The target was a DUF5071 domain-containing protein from Bacteroidota, and the sequence used may represent one domain of it. The site was a group of helices and adjoining loops, where aromatic and aliphatic side chains lay alongside asparagines and acidic residues.

Target sequence: MQPQLPKHKGDLEAIADLKNYSYEQVKPIVPELLTWLQDLNWPVAGPIALYLQSIAKHITDDIIAILRGQDEVWKYWLVLVFGTNATAPIDPKLLAEFKRIATQPTKAEIAEETQELALEVIKKTKT

Starting nanobody (VHH): DVQLQASGGGSVQAGGSLRLSCVASQNVFSLGVMGWYRQVPGSQRERVALIFNFGTNYAGSVEGRFTISRDNAKNSIYLQMNNLKPEDSAVYYCRAGLRDSYWGQGTQVTVSS

This is the structural model for those sequences.
């Protein structure tokens, strides 16, 4: 039995069992799963985000690759999902990238207010 | 062109409650994020609360005291503010969108000790 990707933004049936898979079972499709977080209004985005939060420690490098990319709205959503709304302690490597955004943001990261979210991540993790 | 109208501000004593409303001229929930921000004179605007399709997010200073909600039929979001403190005094603004964002005019909230 293999995990499936959505066929479209509303394909909740394809991902109904996603929560039951381990990281090892989804590893080949993690980059594609992350693409469904480009717009958190998509019906599939919420369930996928919740699942990816549960395996966040395993996918740190995949998240960072997006945070260093050029899609500023996708970056904002990932800082929100894996940073400010994180459900578990944040992996030190990922936290370092949030610290970079907080203290050395690009112009685009300031304009999209991603720096503001990253600053809140730092504030929360100090307490 | 989307128009946002914020209302519900006013004066209240510490410990009191207020409910802010923001009405949009058209359906804005397809724009992703909506939320409330606040600004005191001489400071930058700060995030108070966000609402999106599957969740909410609160600034730490208001968590547990403020609740954001929406009514899609009325094209509106709301901010229920309980246990208000003098440091909550500010002009409150609503916002719609992220890639192209729209801002409402502010509504003043004043909390006296």
């Amino acid at each position: 039995m293999q995990p499936q990707l959505p066929k479209h933004k509303g394909d909740l049936e394809a991902i109904a069992d996603l929560k039951n898979y381990s990281y090892e079972q989804v590893k080949p499709i993690v980059p594609e799963l992350l693409t469904w977080l480009q717009d958190l209004n998509w019906p599939v985005a919420g369930p996928i985000a919740l699942y990816l939060q549960s395996i966040a420690k395993h996918i740190t490098d995949d998240i960072i690759a997006i945070l260093r990319g050029q899609d500023e709205v996708w970056k904002y959503w990932l800082v929100l999902v894996f940073g400010t709304n994180a459900t578990a302690p944040i992996d030190p490597k990922l936290l370092a990238e949030f610290k970079r955004i907080a203290t050395q943001p690009t112009k685009a990261e300031i304009a999209e207010e991603t720096q503001e979210l990253a600053l809140e991540v730092i504030k929360k993790t100090k307490t | 062109d989307v128009q946002l109208q914020a209302s519900g501000g006013g004066s209240v004593q510490a410990g009191g409650s207020l409910r802010l409303s923001c009405v949009a001229s058209q359906n804005v929930f397809s724009l992703g994020v909506m939320g409330w921000y606040r600004q005191v004179p001489g400071s930058q605007r700060e995030r108070v609360a966000l609402i999106f399709n599957f969740g909410t997010n609160y600034a730490g200073s208001v968590e547990g005291r403020f609740t954001i909600s929406r009514d899609n039929a009325k094209n509106s979001i709301y901010l229920q503010m309980n246990n208000l403190k003098p440091e909550d005094s500010a002009v409150y603004y609503c916002r719609a969108g992220l890639r192209d964002s729209y801002w409402g005019q502010g509504t003043q909230v004043t909390v006296s000790s």

Every structure and binding outcome described here came from computational prediction, and none was measured. Residues are numbered sequentially along each chain, without an antibody numbering scheme.

In the starting complex, the binder's Val33 in CDR1, Phe52 in CDR2 and Leu98 in CDR3 covered a helical surface formed by target Val73, Tyr76, Trp77 and Leu80. Binder Phe54 rested on target Leu40, Gly46 and Ala49, while binder Arg47, Arg95 and Arg99 formed salt bridges with target Glu120, Glu113 and Asp71, respectively. Each variant was made from, and compared with, the best design up to that point, called the template.

F52N, in CDR2, was predicted to bind much more weakly. The phenylalanine had rested against target Leu80, and with asparagine the binder could not be placed reliably. A small polar amide was probably a poor partner for that hydrophobic side chain.

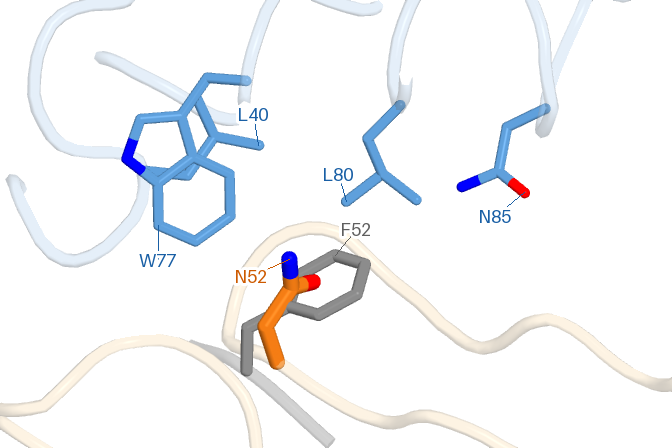
F52N near target Leu40, Trp77, Leu80 and Asn85, with the old side chain in gray, the new one in orange and target residues in blue. Throughout, dashed lines are the polar contacts of just the one model drawn; a bond that most other predictions lack is treated as absent in the text.

With A59L, at the far end of CDR2, computed binding went down. The alanine had only grazed target Glu120, and the variant's position on the target was uncertain. A larger nonpolar group may have been awkward beside the carboxylate.

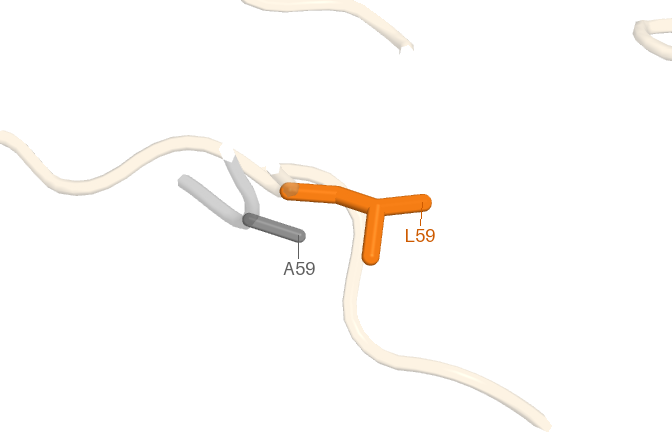
A59L, with no target residue close enough to be drawn.

L50P, at the start of CDR2, sent computed binding sharply down. The leucine had made only marginal contact with target Tyr76, and no dependable complex emerged with proline. Because proline restricts the backbone and lacks an amide hydrogen, it may have distorted the strand leading into the loop.

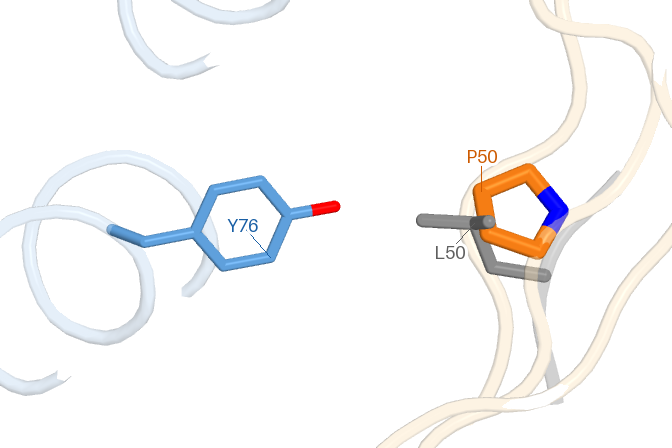
L50P laid onto the template's pose, beside target Tyr76.

The CDR2 variant N53K was predicted to bind far more weakly. The asparagine had lain against target Asn41 and hydrogen-bonded to its backbone. Lysine gave no trustworthy arrangement, perhaps because its long, charged chain could not reproduce that short polar contact.

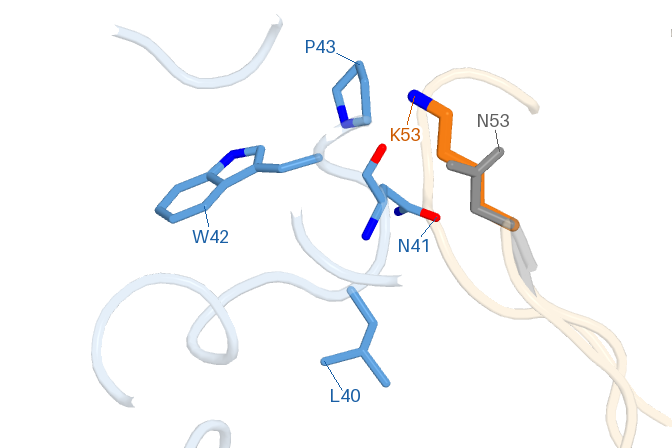
N53K laid onto the template's pose, near target Leu40, Asn41, Trp42 and Pro43.

Computed binding fell steeply with A59F. The alanine's faint contact with target Glu120 again gave way to an uncertain complex. Phenylalanine cost more than leucine had, which suggested limited room at this position.

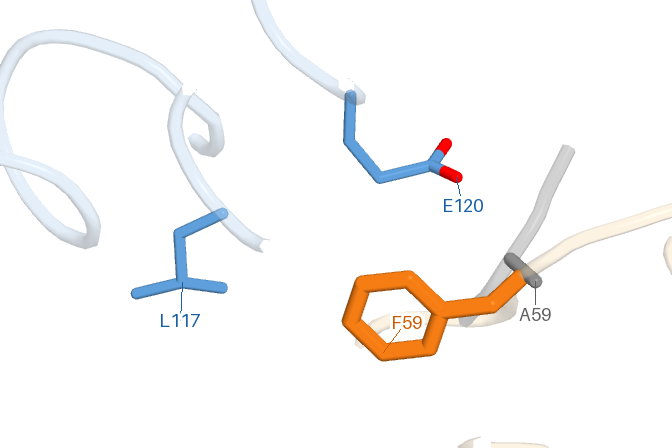
A59F beside target Leu117 and Glu120.

T56K, in CDR2, left predicted binding about the same and was not kept. Both residues hydrogen-bonded to target Asn85 through their backbone, which may explain why so different a side chain was tolerated. Binder Asn57 lost its packing against target Leu80 at no evident net cost.

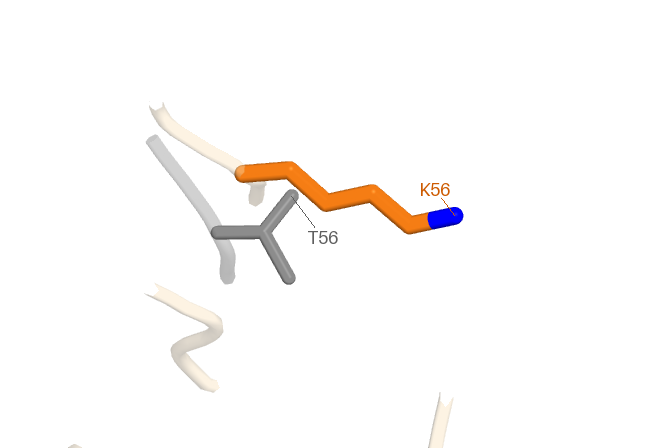
T56K, with no target residue within drawing range.

V33L, in CDR1, was predicted to bind more tightly and became the template. Valine and leucine both lay against target Trp77, so the gain involved no new partner. The longer leucine plausibly fitted the broad indole ring better.

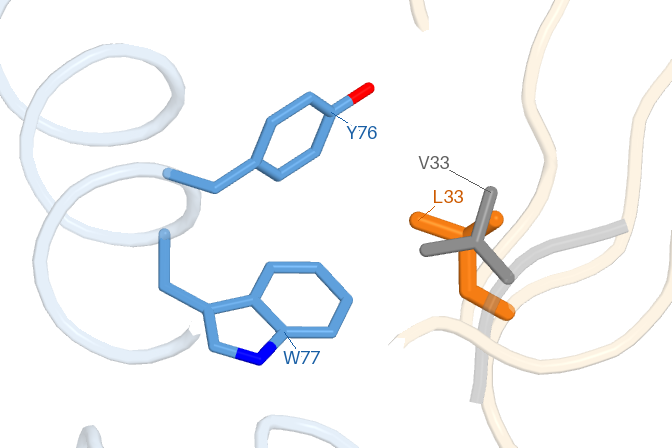
V33L beside target Tyr76 and Trp77.

With L98A, in CDR3, computed binding went up greatly. Leucine had contacted target Val73, Tyr76 and Trp77, whereas alanine kept Trp77 and met the target loop at Asp39, Leu40 and Asn41. Elsewhere, binder Leu33 reached target Leu40, binder Leu50 reached target Trp77, and binder Arg99 reached target Gln38. A salt bridge from binder Arg47 to target Glu116 was lost, as was the contact of binder Phe54 with target Leu40. The smaller side chain seemed to let the nanobody settle closer to the loop, and V33L+L98A became the template.

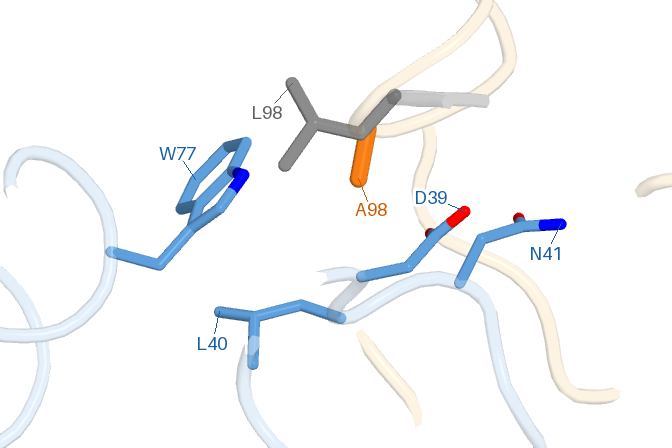
L98A, with the previous binder laid onto the new pose, near target Asp39, Leu40, Asn41 and Trp77.

F52A was predicted to bind much more weakly than this new template. Phenylalanine had covered target Leu80, but alanine held no lasting contact. Binder Leu50 shifted from target Trp77 to Leu80, and binder Leu33 traded a backbone hydrogen bond with target Asn41 for one with Leu40. These adjustments apparently could not make up for the missing hydrophobic bulk.

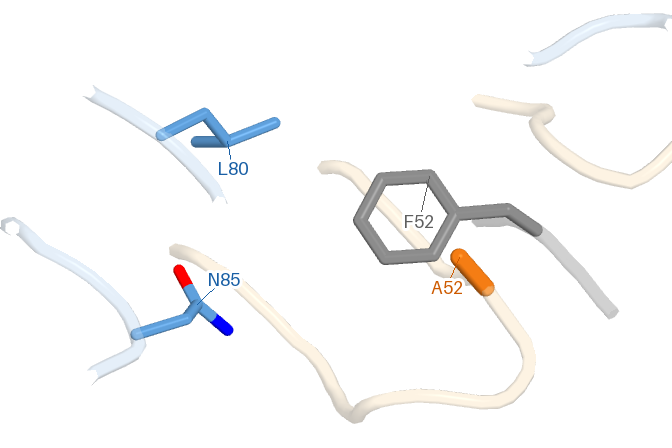
F52A beside target Leu80 and Asn85.

R99S, in CDR3, brought a large drop in computed binding. The arginine had formed a salt bridge with target Asp71, hydrogen-bonded to the backbone of target Gln38, and lain along target Gln38, Asp39 and Val73. Serine, which gave no reliable complex, presumably lacked both the reach and the charge for this role.

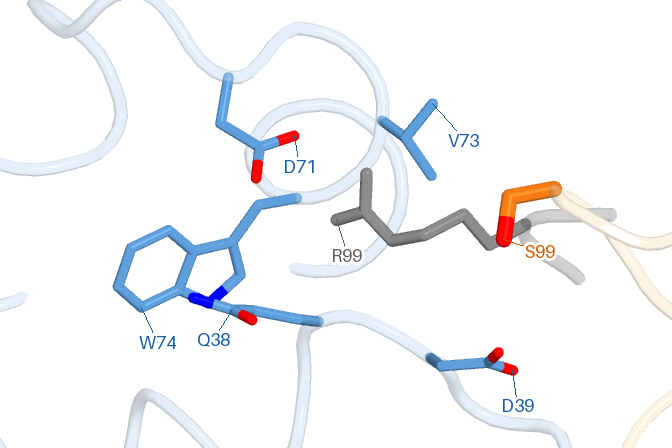
R99S laid onto the template's pose, near target Gln38, Asp39, Asp71 and Val73.

For A98F, computed binding went far down. Phenylalanine gave up the alanine's contacts with target Asp39, Leu40 and Asn41 and sat on target Val73, Tyr76 and Trp77, as the original leucine had. Binder Leu33, Leu50 and Arg99 also lost the packing they had gained with L98A, suggesting that bulk here reversed the closer fit.

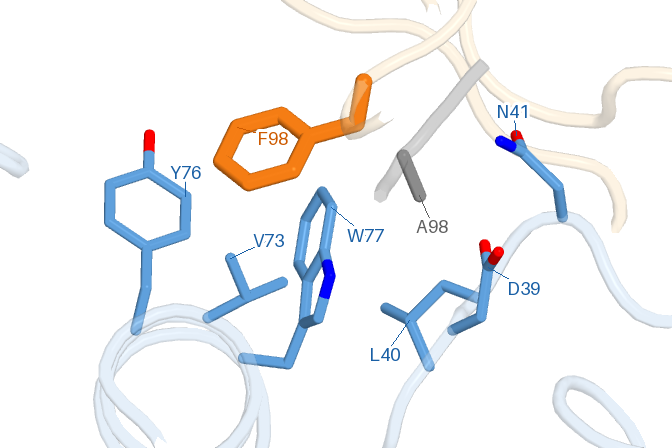
A98F among target Asp39, Leu40, Asn41, Val73, Tyr76 and Trp77.

A98Y was predicted to bind far more weakly as well. Tyrosine likewise left the target loop for Val73, Tyr76 and Trp77. Binder Leu33 came away from target Leu40, binder Leu50 came away from target Trp77, and binder Asn57 lost a hydrogen bond to target Thr84. Size was the likely problem for all three large residues at this position.

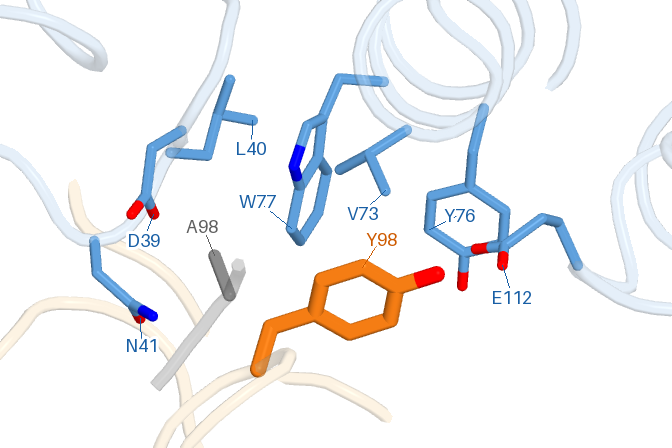
A98Y among target Asp39, Leu40, Asn41, Val73, Tyr76 and Trp77.

T56S lowered computed binding substantially. The backbone hydrogen bond to target Asn85 remained, while target Asn41 lost its contact with binder Ala98 and gained one with binder Leu31. These contacts did not readily explain so large a loss, especially as lysine had been tolerated in an earlier template.

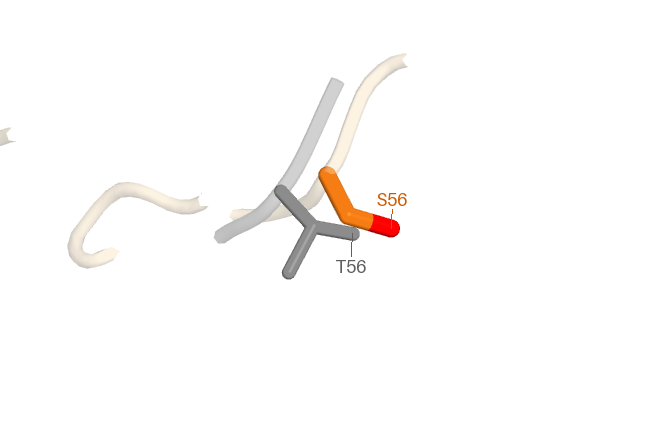
T56S, with no target residue near enough to appear.

The CDR3 change R95I gave a variant predicted to bind much more weakly. In this template the arginine only brushed target Trp77, and isoleucine made no persistent contact. Binder Leu33, Leu50 and Ala98 lost their packing on target Leu40, Trp77 and Asp39, respectively, although binder Phe52 and Phe54 gained contacts. The arginine may have helped to position its neighbours.

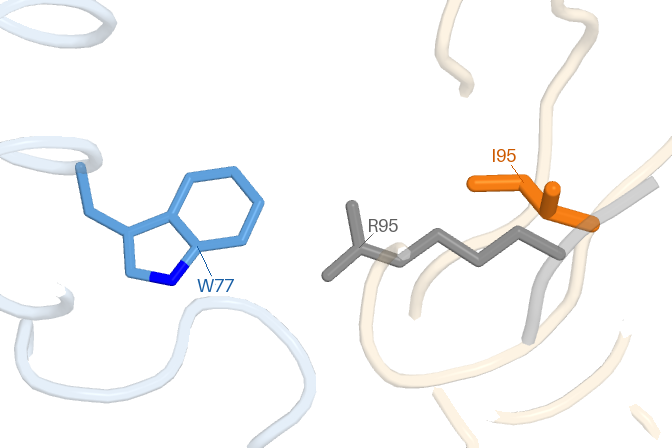
R95I beside target Trp77.

Computed binding dropped sharply with D100N, in CDR3. The aspartate had no stable contact with the target, and the variant could not be positioned with confidence, so contacts offered no explanation. One possibility was that the negative charge supported the shape of this arginine-bearing loop.

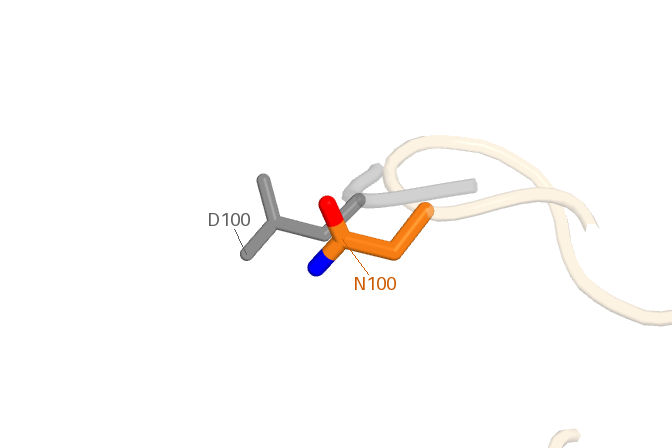
D100N, with no target residue close enough to show.

R99V was predicted to bind far more weakly. No dependable complex was obtained once the arginine's links to target Asp71 and Gln38 were removed. Valine is short and uncharged, and probably could replace neither interaction.

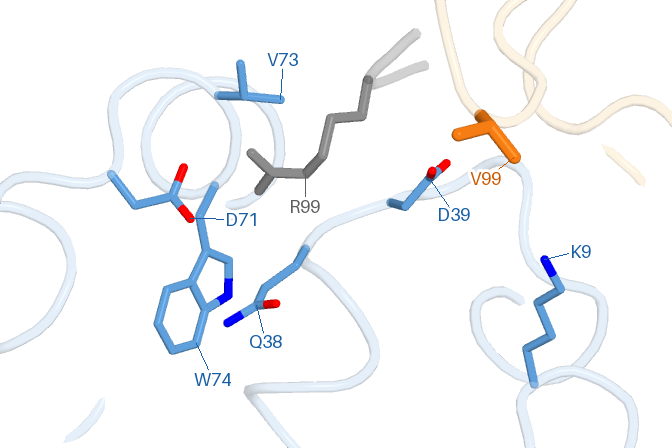
R99V laid onto the template's pose, near target Lys9, Gln38, Asp39, Asp71 and Val73.

With R99I, computed binding again went down steeply, and the binder's placement was uncertain. Isoleucine might have suited target Val73, which the arginine had touched, but it offered no charge for target Asp71 and no side-chain donor for the backbone of target Gln38.

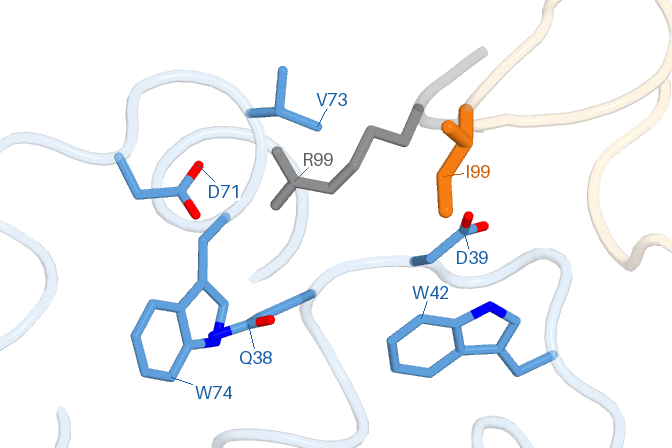
R99I laid onto the template's pose, near target Gln38, Asp39, Trp42, Asp71 and Val73.

R99Y caused a large fall in computed binding and left the complex poorly defined. Tyrosine has length and a hydrogen-bond donor, but it cannot form the arginine's salt bridge with target Asp71. Together, the four replacements pointed to a need for the charged guanidinium group, although none separated charge from shape.

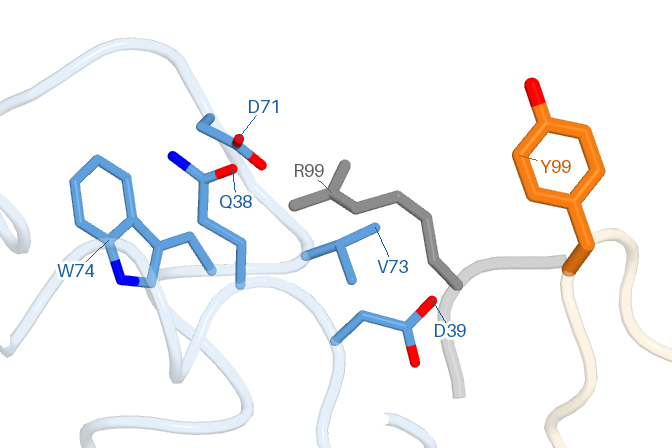
R99Y laid onto the template's pose, near target Gln38, Asp39, Asp71 and Val73.

F52M was predicted to bind more tightly and was kept. Methionine preserved the phenylalanine's contact with target Leu80, and binder Phe54 regained its contact with target Leu40. Unlike asparagine or alanine, methionine supplied a long hydrophobic chain, and its flexibility may have let CDR2 settle better than the rigid ring had.

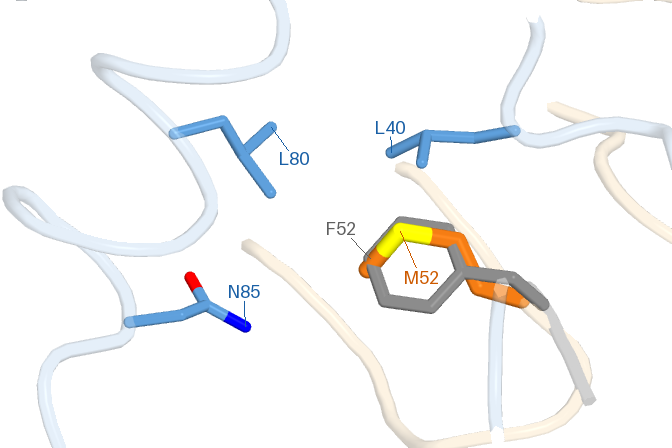
F52M near target Leu40, Leu80 and Asn85.

The best design overall was V33L+F52M+L98A. It was predicted to bind much more tightly than the starting nanobody, and its interface was modelled with confidence.

Final sequence: DVQLQASGGGSVQAGGSLRLSCVASQNVFSLGLMGWYRQVPGSQRERVALIMNFGTNYAGSVEGRFTISRDNAKNSIYLQMNNLKPEDSAVYYCRAGARDSYWGQGTQVTVSS

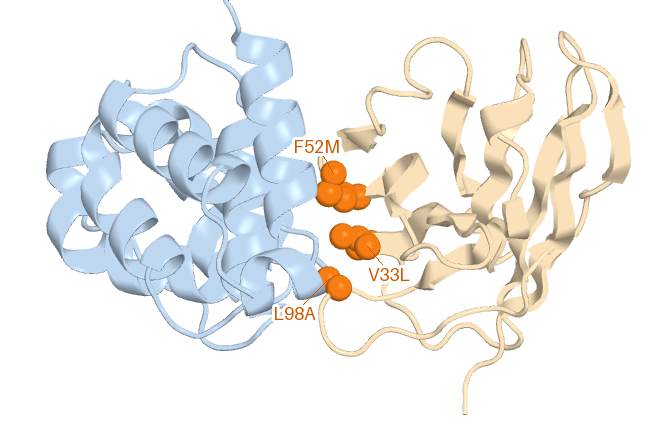
The whole final complex, with the target in pale blue, the binder in pale orange and the side chains changed by V33L+F52M+L98A as orange spheres.

The predictions favored a binder that covered target Trp77 and Leu80 with hydrophobic side chains while staying close to the target loop from Asp39 to Asn41. On the binder, that meant leucine at 33 to span target Leu40 and Trp77, a sizeable nonpolar residue at 52, with methionine ahead of phenylalanine, and a small residue, alanine, at 98. Binder Phe54, which was never varied, extended this surface onto target Leu40, Gly46, Ala49 and Leu50.

Around that core, the predictions favored arginine at binder position 99 to engage target Asp71 and the Gln38 backbone. The final model also paired binder Arg47 with target Glu120, binder Gln44 with target Glu113, and binder Asn57 with target Thr84 and Asn85, though no variant tested those positions. Computed binding was better with the binder's Asn53, Arg95 and Asp100 than with the single replacement tried for each. The binder changes to avoid, by these predictions, were bulk at 59 or 98, a short side chain at 52, proline at 50, serine at 56 and an uncharged residue at 99.